Mutations in an antibody Fv against a Planctomycetota glutaredoxin family protein

The target was a glutaredoxin family protein from Planctomycetota. The site centred on a short helix bearing adjacent arginines followed by aromatic and aliphatic side chains, and extended over the flanking loops and nearby strands.

Target sequence: MNKVTFFTKDCCPLCESAWFVVERLRGRLPFDVEKIDITDPGNRRWYAMYCNDIPVIHLNGREVFRHRVSERRLRELIESAEGGA

Starting Fv: VH: QVQLVQSGGEVKKPGASVKVSCKASGYTFTKGFISWVRQAPGQGLEWMGWIFPYDGRTKYAQKVQGRVSMTIDTHTSTANMELRSLRSDDTAVYYCAKEPVPTPSGPDGVGLDVWGQGTTVTVSS VL: DVVMTQSPLSLPVTLGQPASISCRSSQSLDHKYFGTALSWFQQRPGQSPRRLIYKASTRASGVPDRFSGSGSGTDFTLKISRVEAEDVGVYYCMQTYGFSFTFGGGTKVEIK

Folding the sequences together gives this model.
Amino acid sequence: MNKVTFFTKDCCPLCESAWFVVERLRGRLPFDVEKIDITDPGNRRWYAMYCNDIPVIHLNGREVFRHRVSERRLRELIESAEGGA
Amino acid sequence: QVQLVQSGGEVKKPGASVKVSCKASGYTFTKGFISWVRQAPGQGLEWMGWIFPYDGRTKYAQKVQGRVSMTIDTHTSTANMELRSLRSDDTAVYYCAKEPVPTPSGPDGVGLDVWGQGTTVTVSS
Amino acid sequence: DVVMTQSPLSLPVTLGQPASISCRSSQSLDHKYFGTALSWFQQRPGQSPRRLIYKASTRASGVPDRFSGSGSGTDFTLKISRVEAEDVGVYYCMQTYGFSFTFGGGTKVEIK
Repeated sequence: MNKVTFFTKDCCPLCESAWFVVERLRGRLPFDVEKIDITDPGNRRWYAMYCNDIPVIHLNGREVFRHRVSERRLRELIESAEGGA
Repeated sequence: QVQLVQSGGEVKKPGASVKVSCKASGYTFTKGFISWVRQAPGQGLEWMGWIFPYDGRTKYAQKVQGRVSMTIDTHTSTANMELRSLRSDDTAVYYCAKEPVPTPSGPDGVGLDVWGQGTTVTVSS
Repeated sequence: DVVMTQSPLSLPVTLGQPASISCRSSQSLDHKYFGTALSWFQQRPGQSPRRLIYKASTRASGVPDRFSGSGSGTDFTLKISRVEAEDVGVYYCMQTYGFSFTFGGGTKVEIK
């Protein structure tokens, strides 16, 4: 099962826009989603890494987007990873 | 080369405040957490708190909460620690130390990789 | 806060012989993303601390290979395979798993 990790924070309009794309695509393709709030206490090292760059999206542990997400491109990446299965 | 250079030693009376500075060079200052650690004479290391220079967010150790302020001057790449309402048991060497800047290959759970030379603060009447 | 317990407090050693220092944490330090959040430091007399080991077992740059770290979860060990005169000092473990960092109480290594 493909896994999408979504790095975000509260009060982030770009994050809200990107999350909408991820939720729409999850309604059409099977994949797991993990949402990581980089401002949570246990995530301070993610905060150091991505504080300027959220939202950041990983597919199967690899960064594929930062700042904005293309629904078409994310779909293609997920479908390509499924096709390999 | 990566360096943390601290301000000189100070002698203070009880009830006063002290401000120790830590000037960083040789790395991306805004992306590495800075911790302050003190060591009373003959004692172990005591973590006091950290500050993230990018936005100035902090976490203070409970023992010093309410008396300490950590700040950043990004123009001069300097971290400052102020300790107020000094007591004789605040006599110690105060160190700044940094965490490594995270890399794209993943964040690194590495602790404090570079330390300043230390600043002796003596509190006596 | 995570409590860090070091033993022994004092470790007299013979030059050329091995030394072993133990550190135990009150909770697991194994982090899903960041590895095991335990570091070891050496403080020689009159000097700033120096990082020896991070992620429980990774030697920092410039640290001699006679130093090694091991352990996971809550139990950790620093070993010196052959003690040299320059290894005199106090050794500290430190956890960085939580919000607040915590040092062990220190182990003083001295030549007998």

Antibody residues are marked HC (heavy chain) or LC (light chain), unmarked residues belong to the target, and numbering is sequential along each chain. Every structure and outcome here reflects a computed view of the interface, not a bench measurement.

In the starting model, HC E99 formed salt bridges with R44 and R45, while HC F33, HC W50 and LC F101 lay against R44. CDR-H2 ran along the stretch from Y47 to N52, CDR-L1 reached from E34 and I36 to R45 and W46, and LC F99 rested on P41. Each mutant was compared with its parent sequence, the best design at that point.

1. The LC Y33V and LC F34L mutant was predicted to bind far more weakly than the parent sequence and was dropped. In the parent, LC Y33 hydrogen-bonded to E34 and lay against I36 and W46, while LC F34 covered R45 and W46. The mutant could not be placed reliably on the target, so its contacts were unknown. Presumably the smaller aliphatic side chains replaced neither the hydroxyl nor the broad ring surfaces around W46.

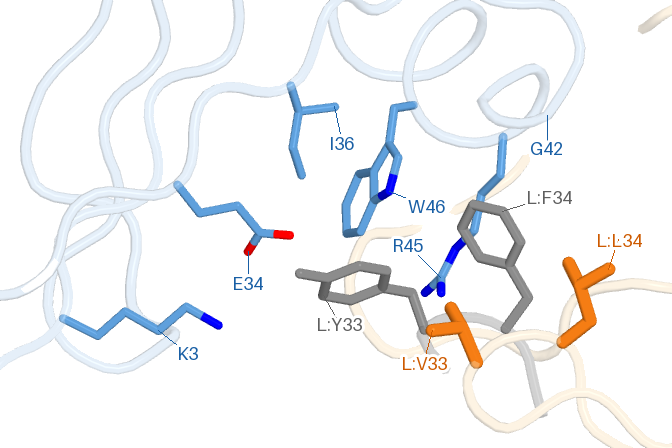
LC Y33V and LC F34L are shown near E34, I36, R45 and W46, with old side chains in gray, new ones in orange and target residues in blue. Each close-up shows one of several predicted models, with close polar atoms joined by dashes; the text follows the consensus of the predictions, so the two can differ.

2. Swapping in HC P107Q and LC F99W gave a stronger predicted binder, which became the parent sequence. LC W99 kept the contact with P41, extended to T39, R44 and Y47, and hydrogen-bonded to the T39 backbone, which phenylalanine's ring cannot do. LC H31 also engaged G42 and N43. Meanwhile, HC Q107 gave up the proline's packing on R45, W46 and M49, HC W50 left R44, and HC D108 lost its backbone hydrogen bond to R45. The larger indole seemed the likelier source of the gain, although neither mutation was tested alone.

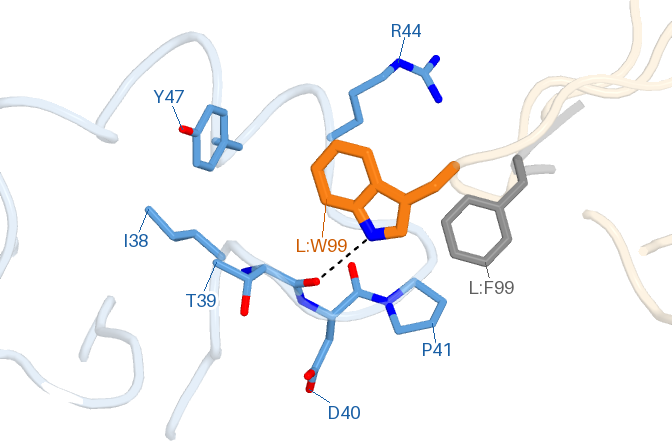
LC F99W is shown with T39, P41, R44 and Y47 of the target.

3. On this prediction, HC R57K with LC F34Y made binding weaker, and the parent sequence stood. HC K57 lay against Y47 as the arginine had. LC Y34 stayed on R45 but exchanged W46 for G42 and hydrogen bonds to the backbone of N43 and R44. Elsewhere, the HC T103 backbone bonded to R45 and LC Y97 lost contact with G42. Hydrogen bonds must repay the cost of displacing water, and these may not have made up for the aromatic packing lost at W46.

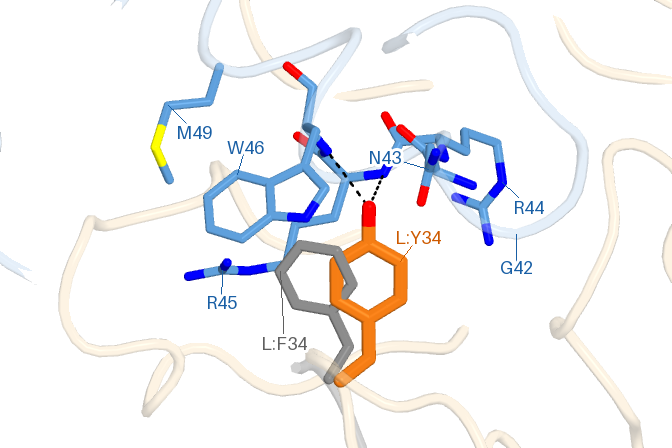
LC F34Y is shown beside the target stretch from G42 to W46.

4. When HC D108S and LC W99F were introduced, modelled binding weakened, so neither was kept. HC D108 had formed a salt bridge with R45 in the parent, whereas the serine found no lasting partner. LC F99 fell back to P41 alone, losing T39, R44 and Y47, although HC R57 took up a hydrogen bond to the T39 backbone. Losing either the charge pair or the indole's reach could have accounted for the decline.

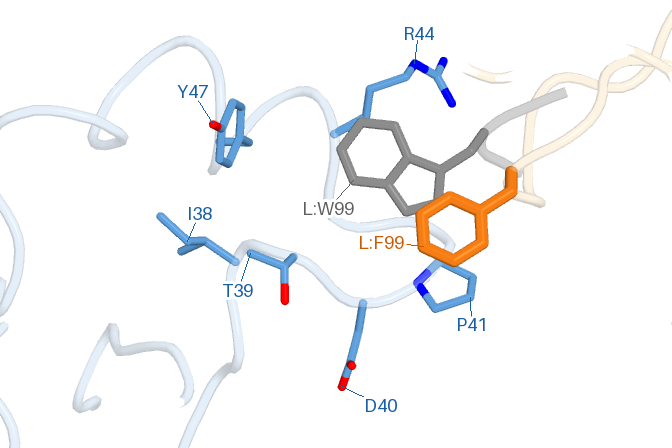
LC W99F is shown against T39, P41, R44 and Y47 of the target.

5. The LC F34L and LC F101L mutant was expected to bind more weakly than the parent sequence and was set aside. LC L34 still touched R45 and W46, but LC L101 only grazed R44, against which the phenylalanine had packed. New contacts from HC W50 to R44 and HC F52 to C51 did not compensate. Flat rings suit the faces of arginine and tryptophan, so leucine may have been a poorer partner even where contact survived.

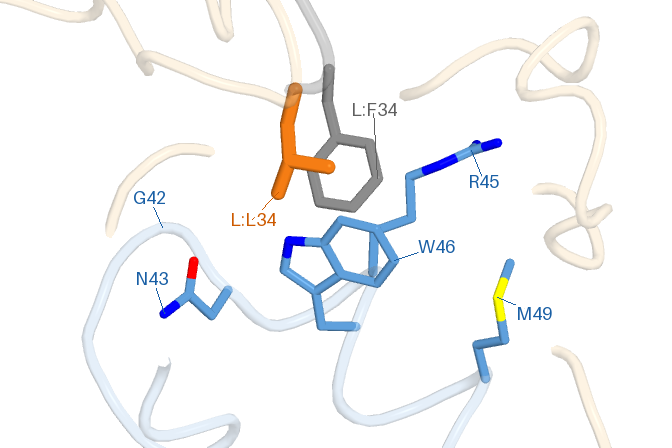
LC F34L is shown with target residues R45, W46 and M49.

6. Swapping in HC P100I and HC P102L left an about equally good predicted binder, and the parent sequence was retained. HC I100 lost the proline's backbone hydrogen bond to R45, and HC L102 kept M49 but released A48. Either these contacts contributed little, or their loss was offset in a way the contacts did not reveal.

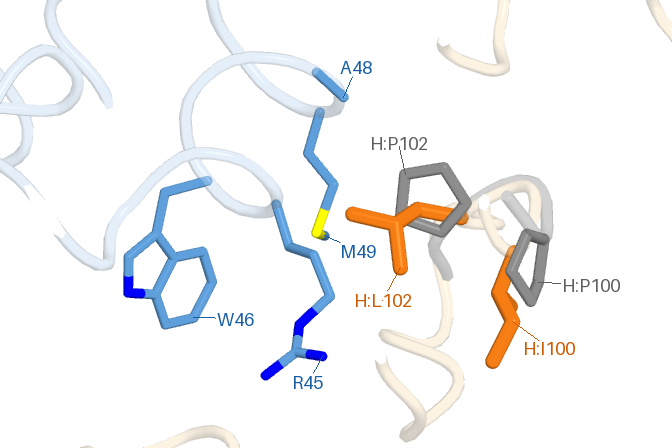
HC P100I and HC P102L are shown near target residues R45, A48 and M49.

7. In the prediction, HC R57T with LC F34L made binding far weaker, and both were discarded. The short HC T57 scarcely reached Y47, and LC L34 slipped from R45 and W46 to G42. LC H31 also lost its hydrogen bond to N43, and LC Y97 left G42. The same leucine had held its place in mutant 5, so the size of this drop may have reflected loosening at W46 and Y47 together.

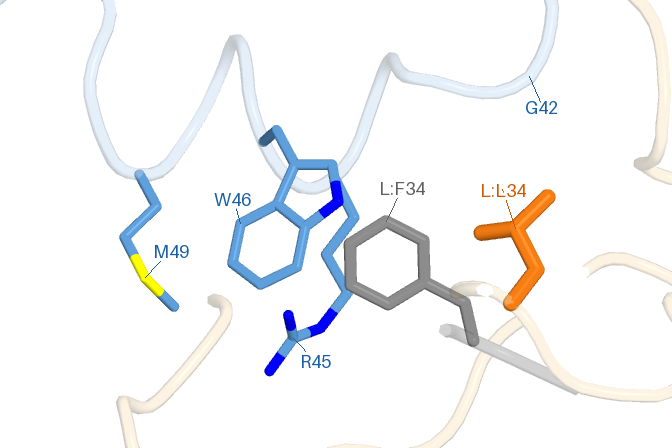
LC F34L is shown among target residues G42, R45, W46 and M49.

8. With HC G109S and LC Y33M introduced, computed binding weakened, and the parent sequence stayed. HC S109 merely brushed R45, as the glycine had. LC M33 retained W46 but lost the tyrosine's hydrogen bond to E34 and its packing on E34 and I36. Methionine has no hydroxyl to offer a carboxylate, and this broken link to the strand was the more plausible cause.

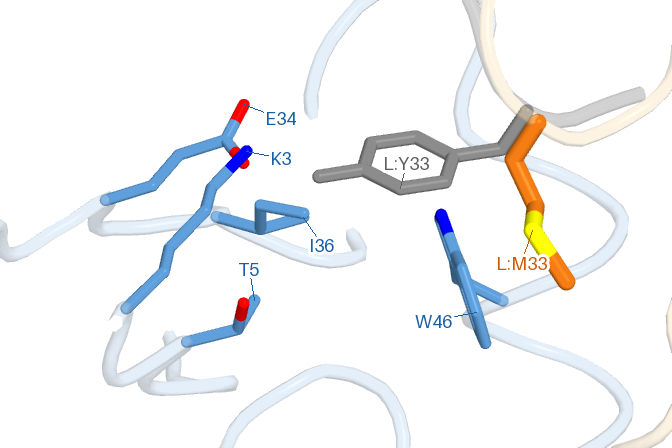
LC Y33M is shown with K3, E34, I36 and W46 of the target.

9. The HC Y54D and LC T96S mutant was predicted to bind on par with the parent sequence and was not carried forward. HC D54 preserved the hydrogen bond to N52 while shedding the ring's packing on C51 and N52. LC S96 kept the backbone hydrogen bond to R44. This suggested that a small polar side chain could suffice opposite N52.

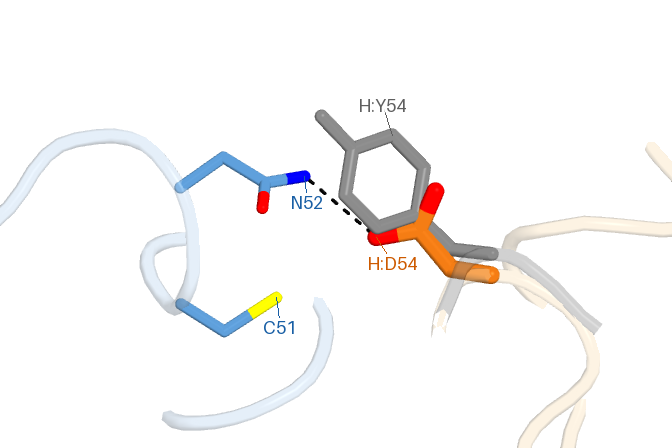
HC Y54D is shown next to target residues C51 and N52.

10. Swapping in HC D108I and HC V110I produced a weaker predicted binder, which was dropped. HC I108 still lay against R45 but could no longer form the salt bridge, and HC I110 lost the valine's marginal contact with that arginine. As in mutant 4, removal of the aspartate accompanied a decline, hinting that R45 preferred a countercharge here, though both mutants carried a second change.

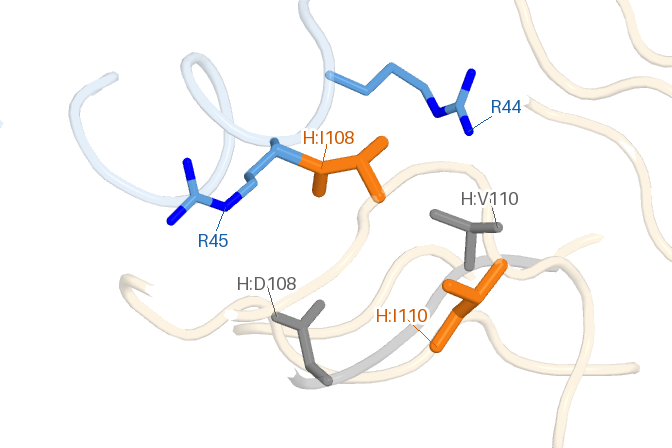
HC D108I and HC V110I are shown near target residues R44 and R45, with the old binder superimposed on the new pose.

11. On this prediction, HC Y54N with LC F101D made binding stronger, and the mutant became the parent sequence. LC D101 replaced ring packing on R44 with a salt bridge, while LC T96 lost its backbone hydrogen bond to that residue. HC N54 gave up the tyrosine's packing but held the hydrogen bond to N52, much as aspartate had in mutant 9. That resemblance pointed to the new charge pair as the probable gain, without isolating it. Unlike the leucine of mutant 5, aspartate offered R44 something in exchange for the ring.

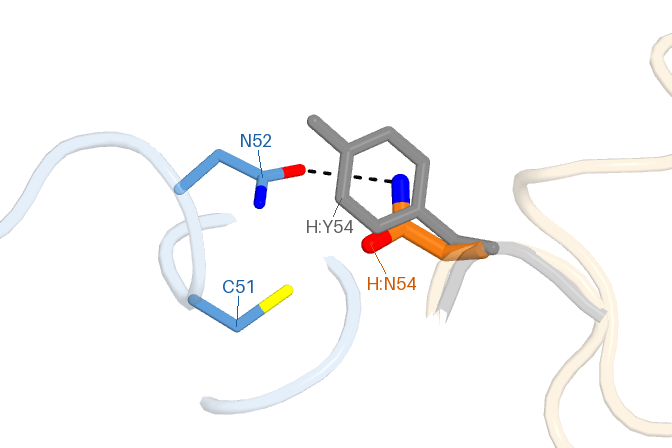
HC Y54N is shown with C51 and N52 of the target.

12. When HC P102L and HC P104F were introduced, predicted binding was essentially unchanged, and neither was adopted. HC L102 stayed on M49 and traded A48 for R45, while HC F33 picked up A48. HC P104 had only skimmed M49, and the phenylalanine made no consistent contact, so its added bulk apparently went unused.

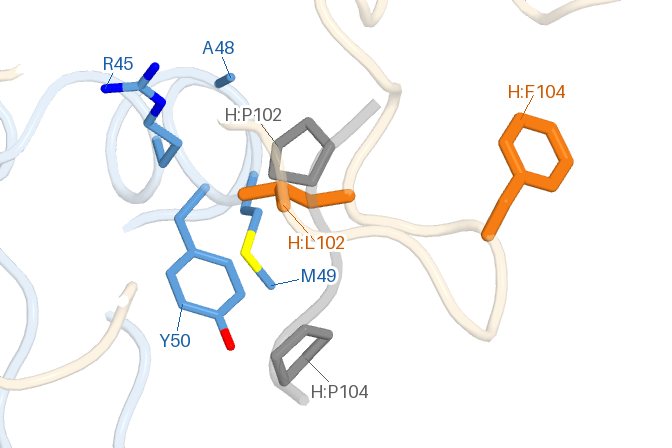
HC P102L and HC P104F are shown beside target residues R45, A48, M49 and Y50.

13. The LC H31Y and LC Y97W mutant was expected to bind about as well as the parent sequence, which remained in place. LC Y31 kept the packing on G42 and the hydrogen bond to N43, but lost the histidine's bond to the G42 backbone. LC W97 extended its coverage from G42 to P41. A small polar loss and a small packing gain may have cancelled.

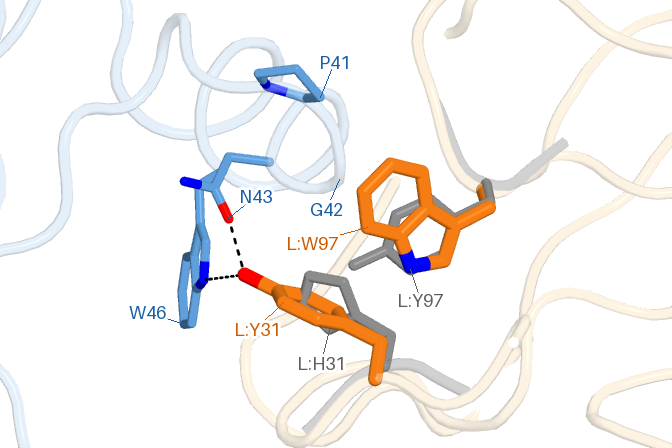
LC H31Y and LC Y97W are shown along target residues P41, G42 and N43.

14. Swapping in HC G106R and HC G109Y yielded a stronger predicted binder, and both were carried forward. Neither glycine had made a stable contact, nor did HC R106, but HC Y109 settled against R45. HC F33 and HC V101 gained A48 and HC W50 regained R44, while contacts from HC P102 to A48, HC V110 to R45 and LC H31 to N43 disappeared. Tyrosine can cover an arginine as the serine of mutant 8 could not, which plausibly helped, though HC R106 may also have reshaped the loop.

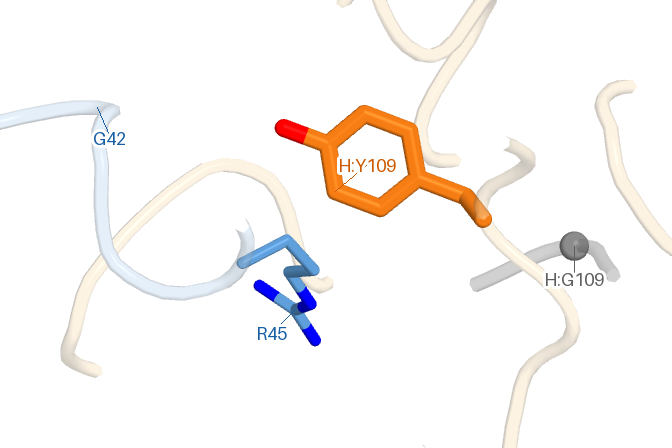
HC G109Y is shown with target residues G42 and R45.

15. In the model, HC D55N with LC W99F made binding far weaker, so the parent sequence was kept. HC N55 still hydrogen-bonded to Y47 but no longer packed against it. LC W99 had covered T39, R44 and Y47 and bonded to the D40 backbone, whereas phenylalanine again reached only P41. Further off, HC Q107 lost W46, LC Y33 lost K3 and LC F34 lost M49. Together with mutants 2 and 4, this supported a role for the indole, although the HC mutation may have shared responsibility.

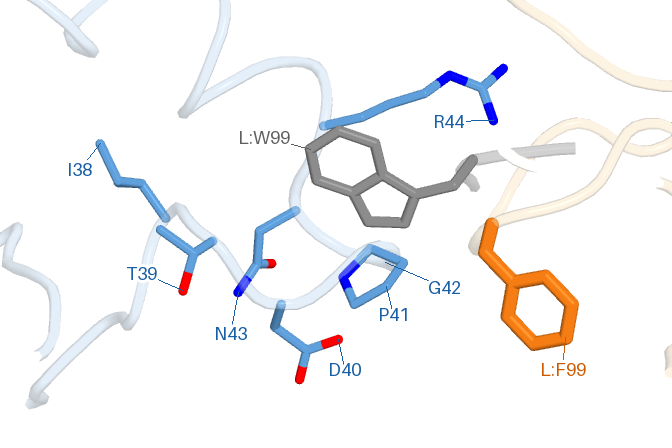
LC W99F is shown near T39, D40, P41 and R44 of the target.

The best design overall was mutant 14, carrying HC Y54N, HC G106R, HC P107Q, HC G109Y, LC F99W and LC F101D. It was predicted to bind far better than the starting Fv, and its interface was modelled with confidence.

Final Fv: VH: QVQLVQSGGEVKKPGASVKVSCKASGYTFTKGFISWVRQAPGQGLEWMGWIFPNDGRTKYAQKVQGRVSMTIDTHTSTANMELRSLRSDDTAVYYCAKEPVPTPSRQDYVGLDVWGQGTTVTVSS VL: DVVMTQSPLSLPVTLGQPASISCRSSQSLDHKYFGTALSWFQQRPGQSPRRLIYKASTRASGVPDRFSGSGSGTDFTLKISRVEAEDVGVYYCMQTYGWSDTFGGGTKVEIK

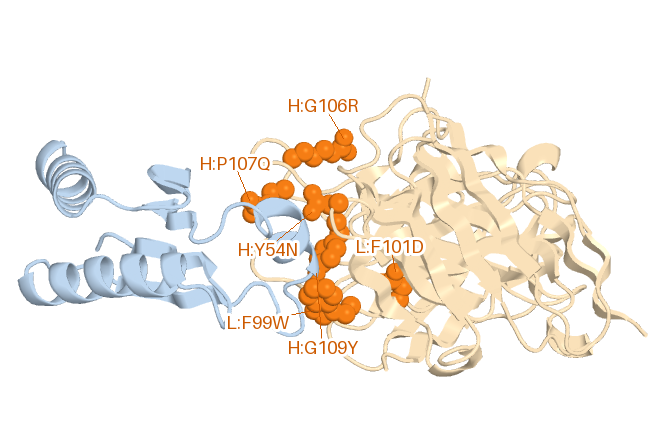
The whole final complex is shown with the target in pale blue, the binder in pale orange and the side chains that differ from the start as orange spheres.

Taken together, and allowing that mutations always came in pairs, the predictions favored a binder that met R44 and R45 with both carboxylates and rings. In the final model, LC D101 and HC E99 supplied the charges, while HC F33, HC W50, HC Y109 and LC F34 supplied aromatic surfaces. The predictions also favored LC W99 spanning the T39 loop and Y47, LC Y33 linking E34 and I36 to W46, LC F34 on W46, and HC D55 and HC R57 retained beside Y47. A small hydrogen-bonding residue sufficed at HC 54, and extra bulk at HC 102, HC 104, LC 31 or LC 97 brought no evident benefit. The changes to avoid, on this computed evidence, were aliphatic replacements at LC 33, LC 34 or LC 101, a hydroxyl at LC 34, shortening HC R57, removing the acid at HC 55 or HC 108, and shrinking LC W99 to phenylalanine.